# Side chain by side chain: a minibinder for an HxlR-family regulator

The starting design is a 64-residue minibinder with four helices, modelled against an HxlR-family transcriptional regulator from Bacteroidota. All structures and binding effects described here are computed, and none is measured.

Target: MEKIYKIGSKTFNCPVALASNVINGKWKLQIINLLSSAEKVRYHVLKNDIVGISEKMLIQHLRELEADGLVSRKVYPVVPPMVEYALTKAGKNFVPVISSLREWGEQYKK

Starting design: NNISEEDIKEIIKVIPEDPFLMFIAKILIKQYKGGSEKEKRRVLEYAKIEFGSYMAAYVLLYAQ

Here is the predicted structure of the unmutated complex.
């Protein structure tokens, strides 16, 4: 029996295709990487530390990552409101993949 | 600098399309409208730093 993998209404017959779709986008891996090295991150840190990302793309990627269950937004009840981004449990389970990509990237150009 | 017509079109779509950002925008707009000139500047600076230039522009556009 062939396995079918689903994300919302999307279906995949290959787990690599599923994973590729989840991280699809120019900057999603870099967002996950930054969040993996810090427990909680404010918006301006993400915008400043991810070279070349536009505000439109950052906002859209964060929304997509949240919709896919990899990133959460935490609102603190202060005035004015403070917001932090963090990896969910599912997002943290992706960290070993980020570690492998980092290692490969560091060696690829050395 | 003045917001371009293209920037305005993106701002008015991007912020409301995210219910979370729209919730924040409503709070910041209320704070802006109720503030002194000093408080208005603080709200815009906070919006820019914490949520980006699109949020700051949105607050200014809709606080009129």
């Amino acid at each position: 029996m062939e396995k079918i993998y689903k994300i919302g209404s999307k279906t995949f017959n290959c787990p690599v295709a599923l994973a590729s779709n989840v991280i699809n986008g120019k900057w999603k891996l870099q967002i996950i990487n930054l969040l993996s090295s810090a427990e909680k991150v404010r918006y301006h840190v993400l915008k400043n530390d991810i070279v070349g990302i536009s505000e439109k793309m950052l906002i859209q990627h964060l929304r997509e990552l949240e919709a896919d269950g990899l990133v959460s937004r935490k609102v603190y009840p202060v005035v004015p409101p403070m917001v932090e981004y963090a990896l969910t449990k599912a997002g943290k389970n992706f960290v070993p993949v980020i570690s492998s990509l980092r290692e490969w990237g560091e060696q690829y150009k050395k | 600098n003045n917001i371009s017509e293209e920037d305005i079109k993106e701002i008015i779509k991007v912020i409301p399309e995210d219910p979370f950002l729209m919730f924040i925008a409503k709070i910041l707009i209320k704070q802006y409208k109720g503030g002194s000139e000093k408080e208005k500047r603080r709200v815009l600076e906070y919006a820019k730093i914490e949520f980006g230039s699109y949020m700051a522009a949105y607050v200014l556009l809709y606080a009129q």

The binder's first helix lies along the target helix bearing K56, I59 and R63. Its second helix covers the target's strand residues R73, V75 and V83 and the proline-rich loop around P80 and P81. The third reaches target R42 and H44, and the fourth begins beside target E55.

Each variant is built on the best design so far, called the parent sequence, and compared with it. Changes always refer to binder residues.

## 1. I49H

I49, in the third helix, rests against target H44. Replacing it with histidine makes little difference to the prediction, so the parent sequence stays. The histidine cannot be placed reliably, which leaves its contacts unknown.

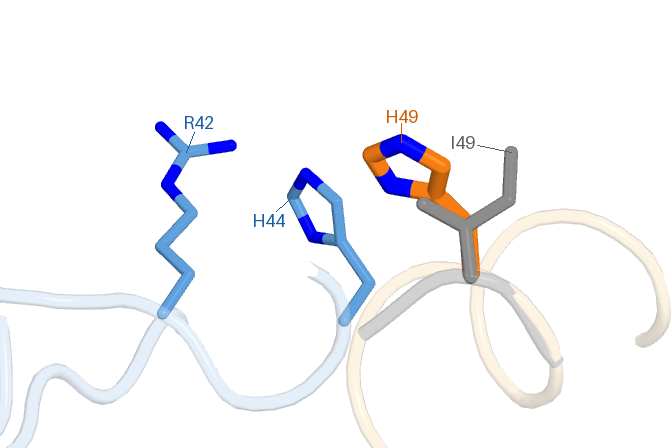
I49H beside target R42 and H44, with the old side chain in gray, the new one in orange and target residues in blue. Only one of the repeated predictions is pictured each time, with dashes for its possible hydrogen bonds; the text follows the consensus of the predictions, so the two can differ.

## 2. F20E

F20, in the second helix, lies across target R73, V75 and V83. Glutamate here brings a large predicted gain, and the variant becomes the parent sequence.

E20 forms a salt bridge with R73 and still touches V75. Pairing with the arginine's positive charge probably suits this spot better than the phenyl ring does. Shifts elsewhere may contribute too: binder D7 now pairs with target K56 and binder I11 meets K56 and I59, while binder V14, D18 and Y54 give up contacts.

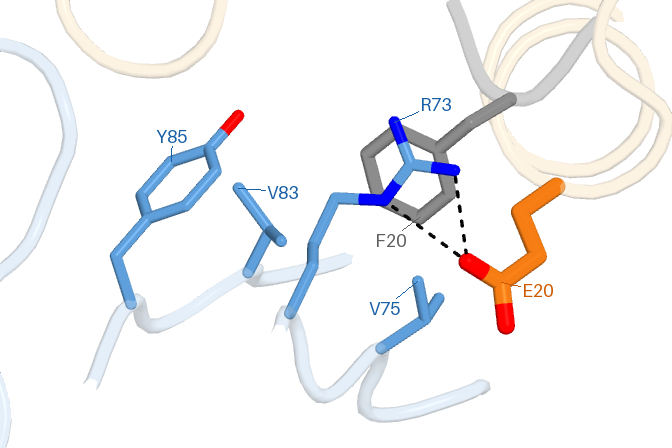
F20E with target R73, V75, V83 and Y85.

## 3. E50D

E50, in the third helix, makes a salt bridge with target R42. Aspartate keeps the charge on a side chain one carbon shorter. The variant scores below the parent sequence and is set aside.

D50 still pairs with R42 and also hydrogen-bonds to target H44, so the contacts do not explain the loss. The shorter reach may make those bonds less comfortable.

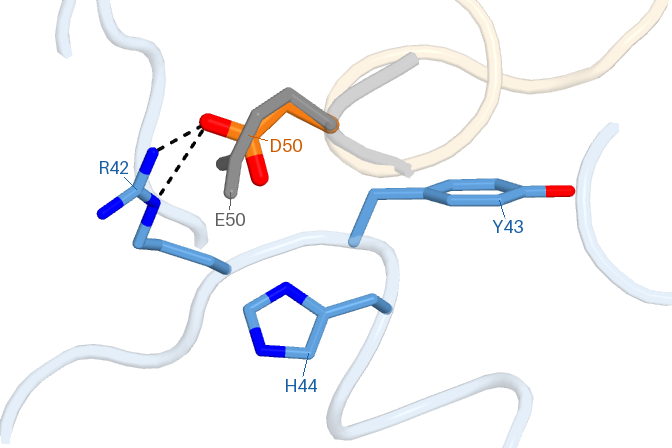
E50D with target R42, Y43 and H44.

## 4. V14L/I24V

In the parent sequence, V14 of the first helix touches target R63, and I24 of the second touches target V75 and P81. The pair of changes comes out ahead in the prediction, and both carry forward.

L14 stays against R63, while V24 keeps P81 and lets go of V75. A salt bridge from binder E17 to R63 also disappears. Enlarging one side chain and trimming the other may seat the helices better, but neither change can be credited alone.

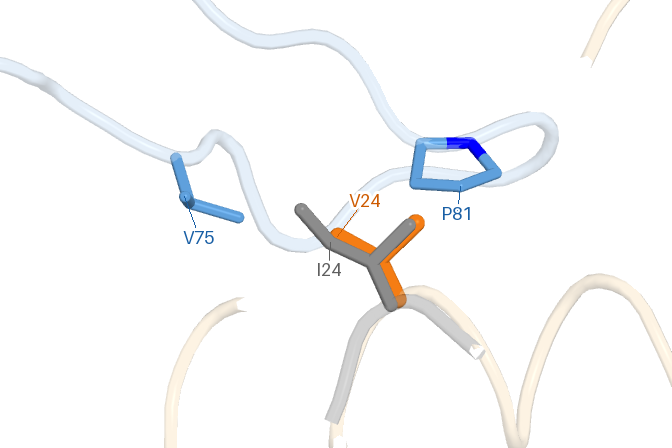
I24V with target V75 and P81.

## 5. I27M/E50Y

I27, in the second helix, leans on target P81, while E50 now bonds to both R42 and H44 of the target. The calculation strongly disfavors this variant, and it is dropped.

M27 still meets P81. Y50 lies against R42 and H44 without the salt bridge or hydrogen bond. Losing those polar links is a likely cause, although the methionine may share the blame, and binder Q31 also slips off target V79.

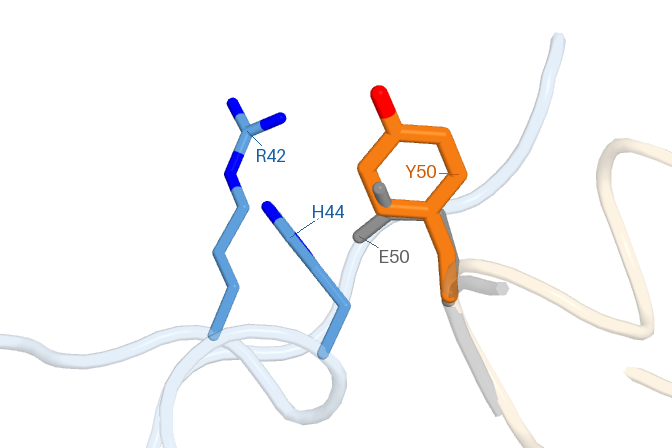
E50Y with target R42 and H44.

## 6. L14K

L14 sits against target R63, and lysine puts a positive charge in its place. The result is a predicted loss, so leucine stays.

K14 ends up close to the similarly charged R63, which suggests repulsion. Along the same helix, binder E10 and I11 lose their contacts with target K56.

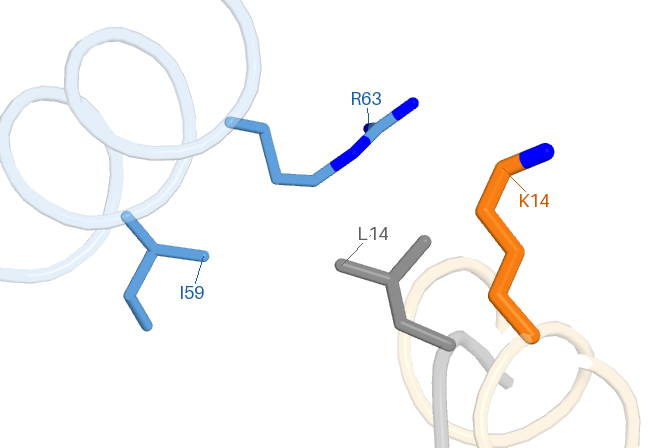
L14K with target I59 and R63.

## 7. E50W

Tryptophan replaces the glutamate that bonds to target R42 and H44. This change is predicted to be harmful and is not kept.

W50 spreads over target R42, M82 and V83, but the salt bridge and hydrogen bond are gone. Extra nonpolar contact apparently does not make up for a well-placed carboxylate.

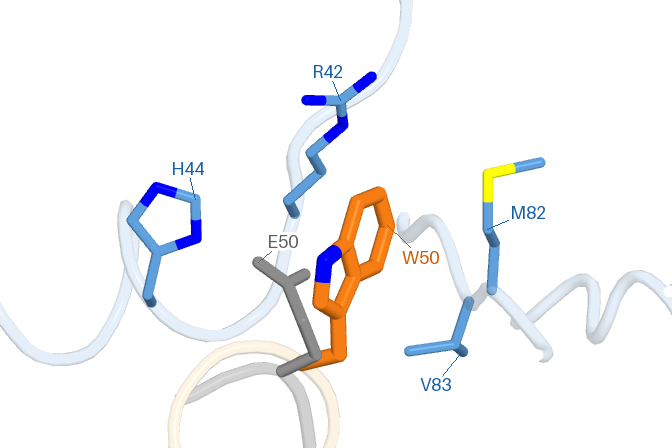
E50W with target R42, H44, M82 and V83.

## 8. D7N/Y46T/E50K

D7, in the first helix, pairs with target K56. Y46, in the third, covers target P80 and P81 and hydrogen-bonds to the P81 backbone, while E50 holds target R42 and H44. The variant comes out far behind in the prediction, and the parent sequence stands.

The positions of all three new side chains are uncertain. On chemistry alone, neutralizing an acid, removing a ring from the prolines and putting lysine near arginine could each be costly.

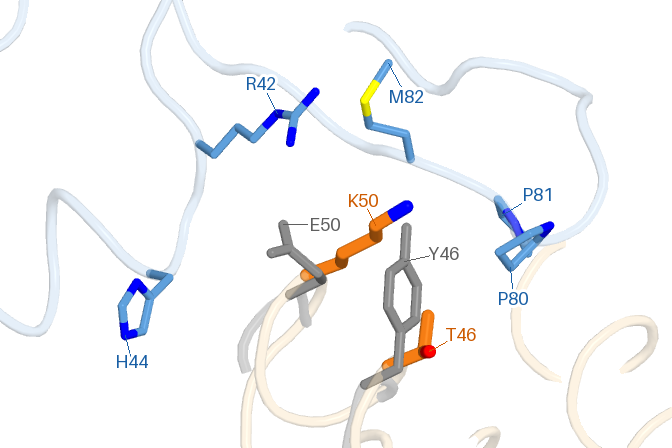
E50K and Y46T with target R42, H44, P80, P81 and M82.

## 9. D18Q

D18, in the loop after the first helix, forms a salt bridge with target R73. The glutamine variant scores below the parent sequence, so aspartate remains.

Q18 still reaches R73, through a hydrogen bond from its neutral amide. That is plausibly a weaker link, though binder E50 also loses its bond to target H44. A restored salt bridge between binder E17 and target R63 seems insufficient to compensate.

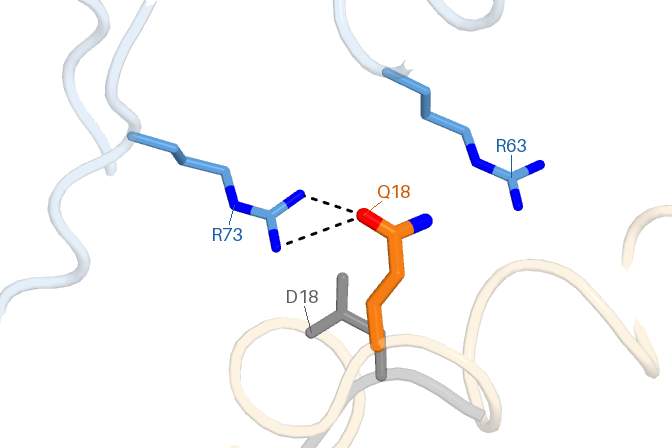
D18Q with target R63 and R73.

## 10. F23I

F23, in the second helix, rests on P77 in the target's loop. Isoleucine is favored by the calculation and joins the parent sequence.

I23 only grazes P77, and a hydrogen bond appears between binder N1 and target K47. The local contacts offer no clear reason for the gain, though a smaller side chain might give the loop more room.

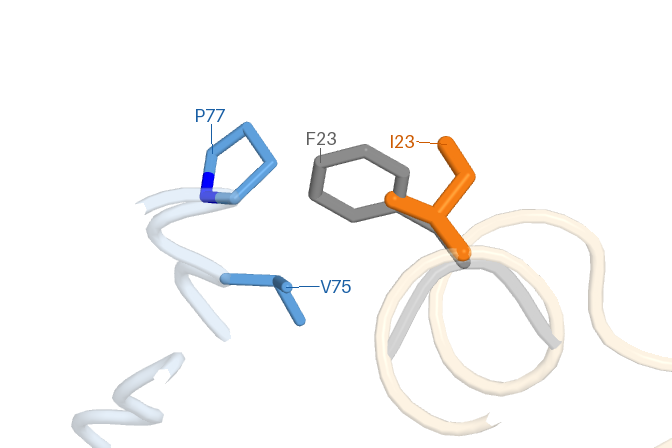
F23I with target V75 and P77.

## 11. I3E/I11L/M22I

I3, near the binder's N terminus, touches target E55. I11, in the first helix, meets target K56 and I59, and M22, in the second, has no lasting target contact. Together the changes are predicted to be helpful, and all three are kept.

E3 forms a salt bridge with target K47, lies against S54 and E55, and hydrogen-bonds to the E55 backbone, despite sitting near that residue's negative charge. L11 adds E55 to its neighbors, while I22 stays off the interface. Binder N1 and L21 lose touch with target K47 and R73, respectively. The new links at position 3 are an appealing explanation, but their effect is not isolated.

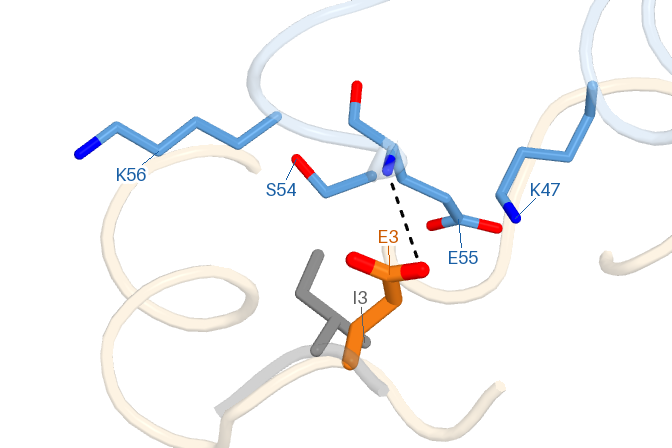
I3E with target K47, S54, E55 and K56.

## 12. L28F

L28, in the second helix, contacts target P81. Phenylalanine scores about level with it, and the parent sequence is unchanged.

F28 touches the same proline, while binder Y46 stops resting on it and binder D7 loses its salt bridge to target K56. The ring seems to fit without adding any net benefit.

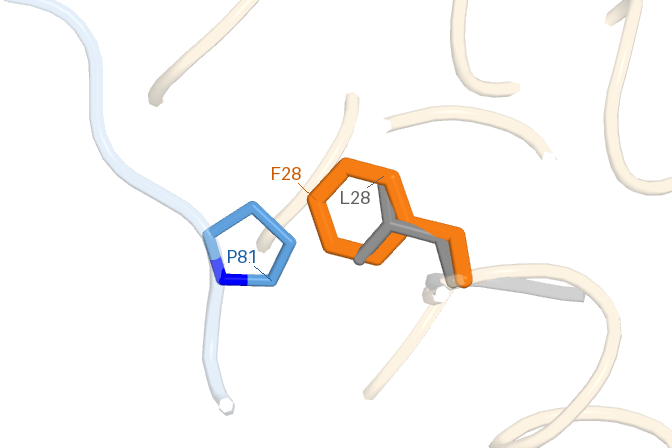
L28F with target P81.

## 13. I49N

Here the isoleucine against target H44 becomes a small, polar asparagine. The change is predicted to be harmless but offers no advantage, so I49 stays.

N49 and H44 share a hydrogen bond between their backbones. Such a bond needs no particular side chain, and together with the histidine result this suggests a tolerant position.

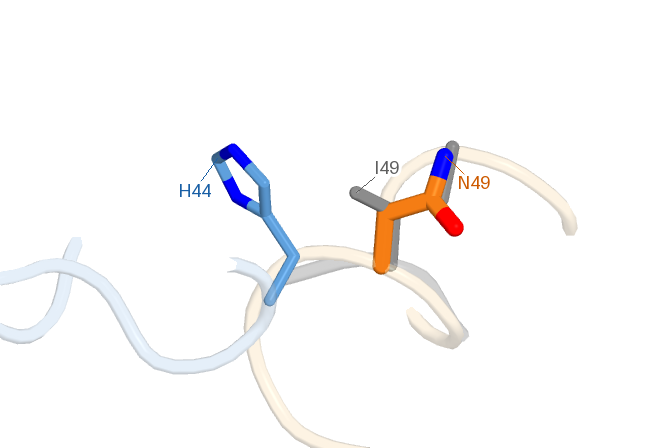
I49N with target H44.

## 14. D18I/E20W

D18 and E20 both form salt bridges with target R73, and E20 also touches V75. Swapping both for hydrophobic residues leaves the prediction about even, and the parent sequence is retained.

I18 turns to target R63, and W20 covers R73, V75 and V83. Binder I27 and Q31 also gain contacts on the target's loop. Broader packing may offset the lost charge pairs, so this patch appears to accept more than one kind of chemistry.

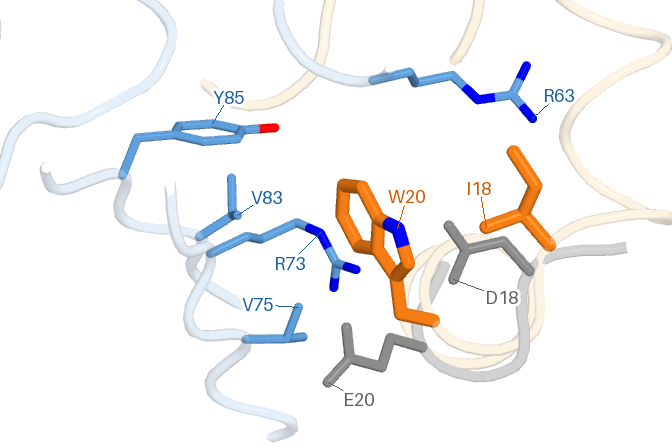
E20W and D18I with target R63, R73, V75, V83 and Y85.

## 15. L14F

Phenylalanine replaces the leucine beside target R63. The calculation has no real preference between them, so L14 is kept.

F14 reaches target I59 as well as R63, while binder E3 loses its salt bridge to target K47. These effects may cancel, or leucine may already supply enough bulk.

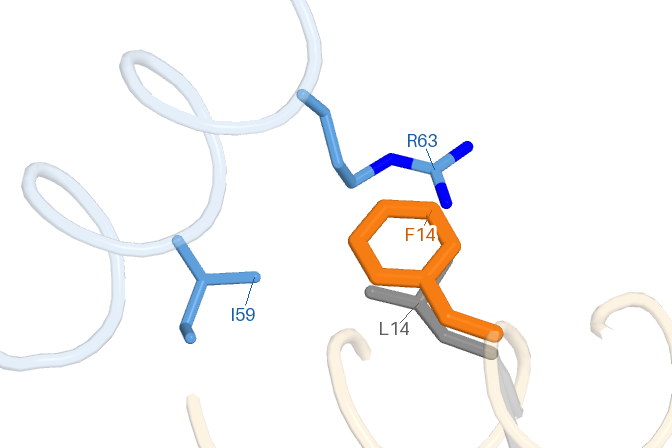
L14F with target I59 and R63.

## 16. E20S/E50W/G52R

E20 engages target R73 and V75, and E50 engages R42 and H44. G52, in the turn before the fourth helix, only brushes target Y43 and E55. The combination gives a large predicted loss and is discarded.

None of the new residues has a dependable modelled position. E50W is already disfavored alone. Removing the acid at position 20 and crowding a glycine turn with arginine may add to the cost, in unknown shares.

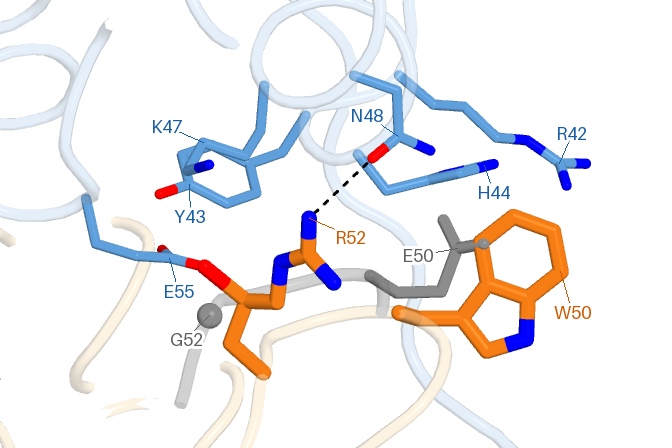
E50W and G52R with target R42, Y43, H44, K47, N48 and E55.

## The resulting design

Variant 11 is the best of the series and scores far above the starting design, with a confidently predicted interface. It carries I3E/I11L/V14L/F20E/M22I/F23I/I24V.

Final sequence: NNESEEDIKELIKLIPEDPELIIVAKILIKQYKGGSEKEKRRVLEYAKIEFGSYMAAYVLLYAQ

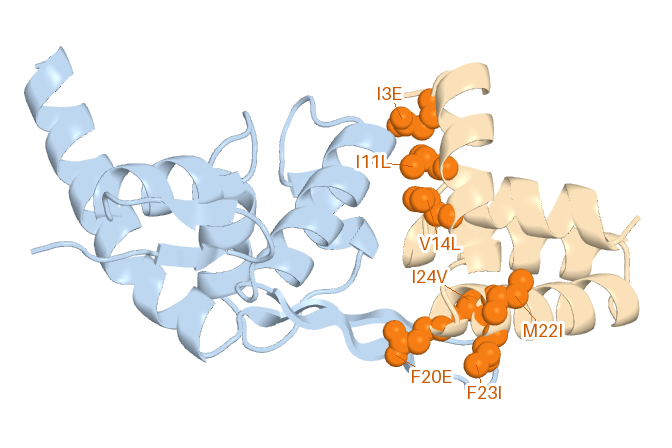
The final complex, with the target in pale blue, the binder in pale orange and side chains that differ from the start as orange spheres.

## What this target wants from a binder

The predictions favor acids facing the target's basic residues: binder E3 at K47, D7 and E10 at K56, D18 and E20 at R73, and E50 at R42. Position 50 looks especially demanding, since every variant that replaces its glutamate falls behind, even with aspartate. At position 20, glutamate is strongly preferred to phenylalanine, although tryptophan combined with I18 does about as well as the acidic pair.

Nonpolar side chains fill in between these charges. Binder L11, L14 and Y54 cover the target helix around I59 and R63. Binder V24, I27, L28, Y46 and F51 gather around target P81, with Y46 also bonding to its backbone, and binder S53 adds hydrogen bonding to target E55. Extra size is not automatically rewarded: isoleucine beats phenylalanine at position 23, and phenylalanine only matches leucine at 14 and 28. Position 49 tolerates polar replacements.

The calculations argue against a positive charge at binder position 14, a neutral amide at 18 and an aromatic ring at 50. They favor well-placed carboxylates around a snug hydrophobic seat for the target's proline-rich loop.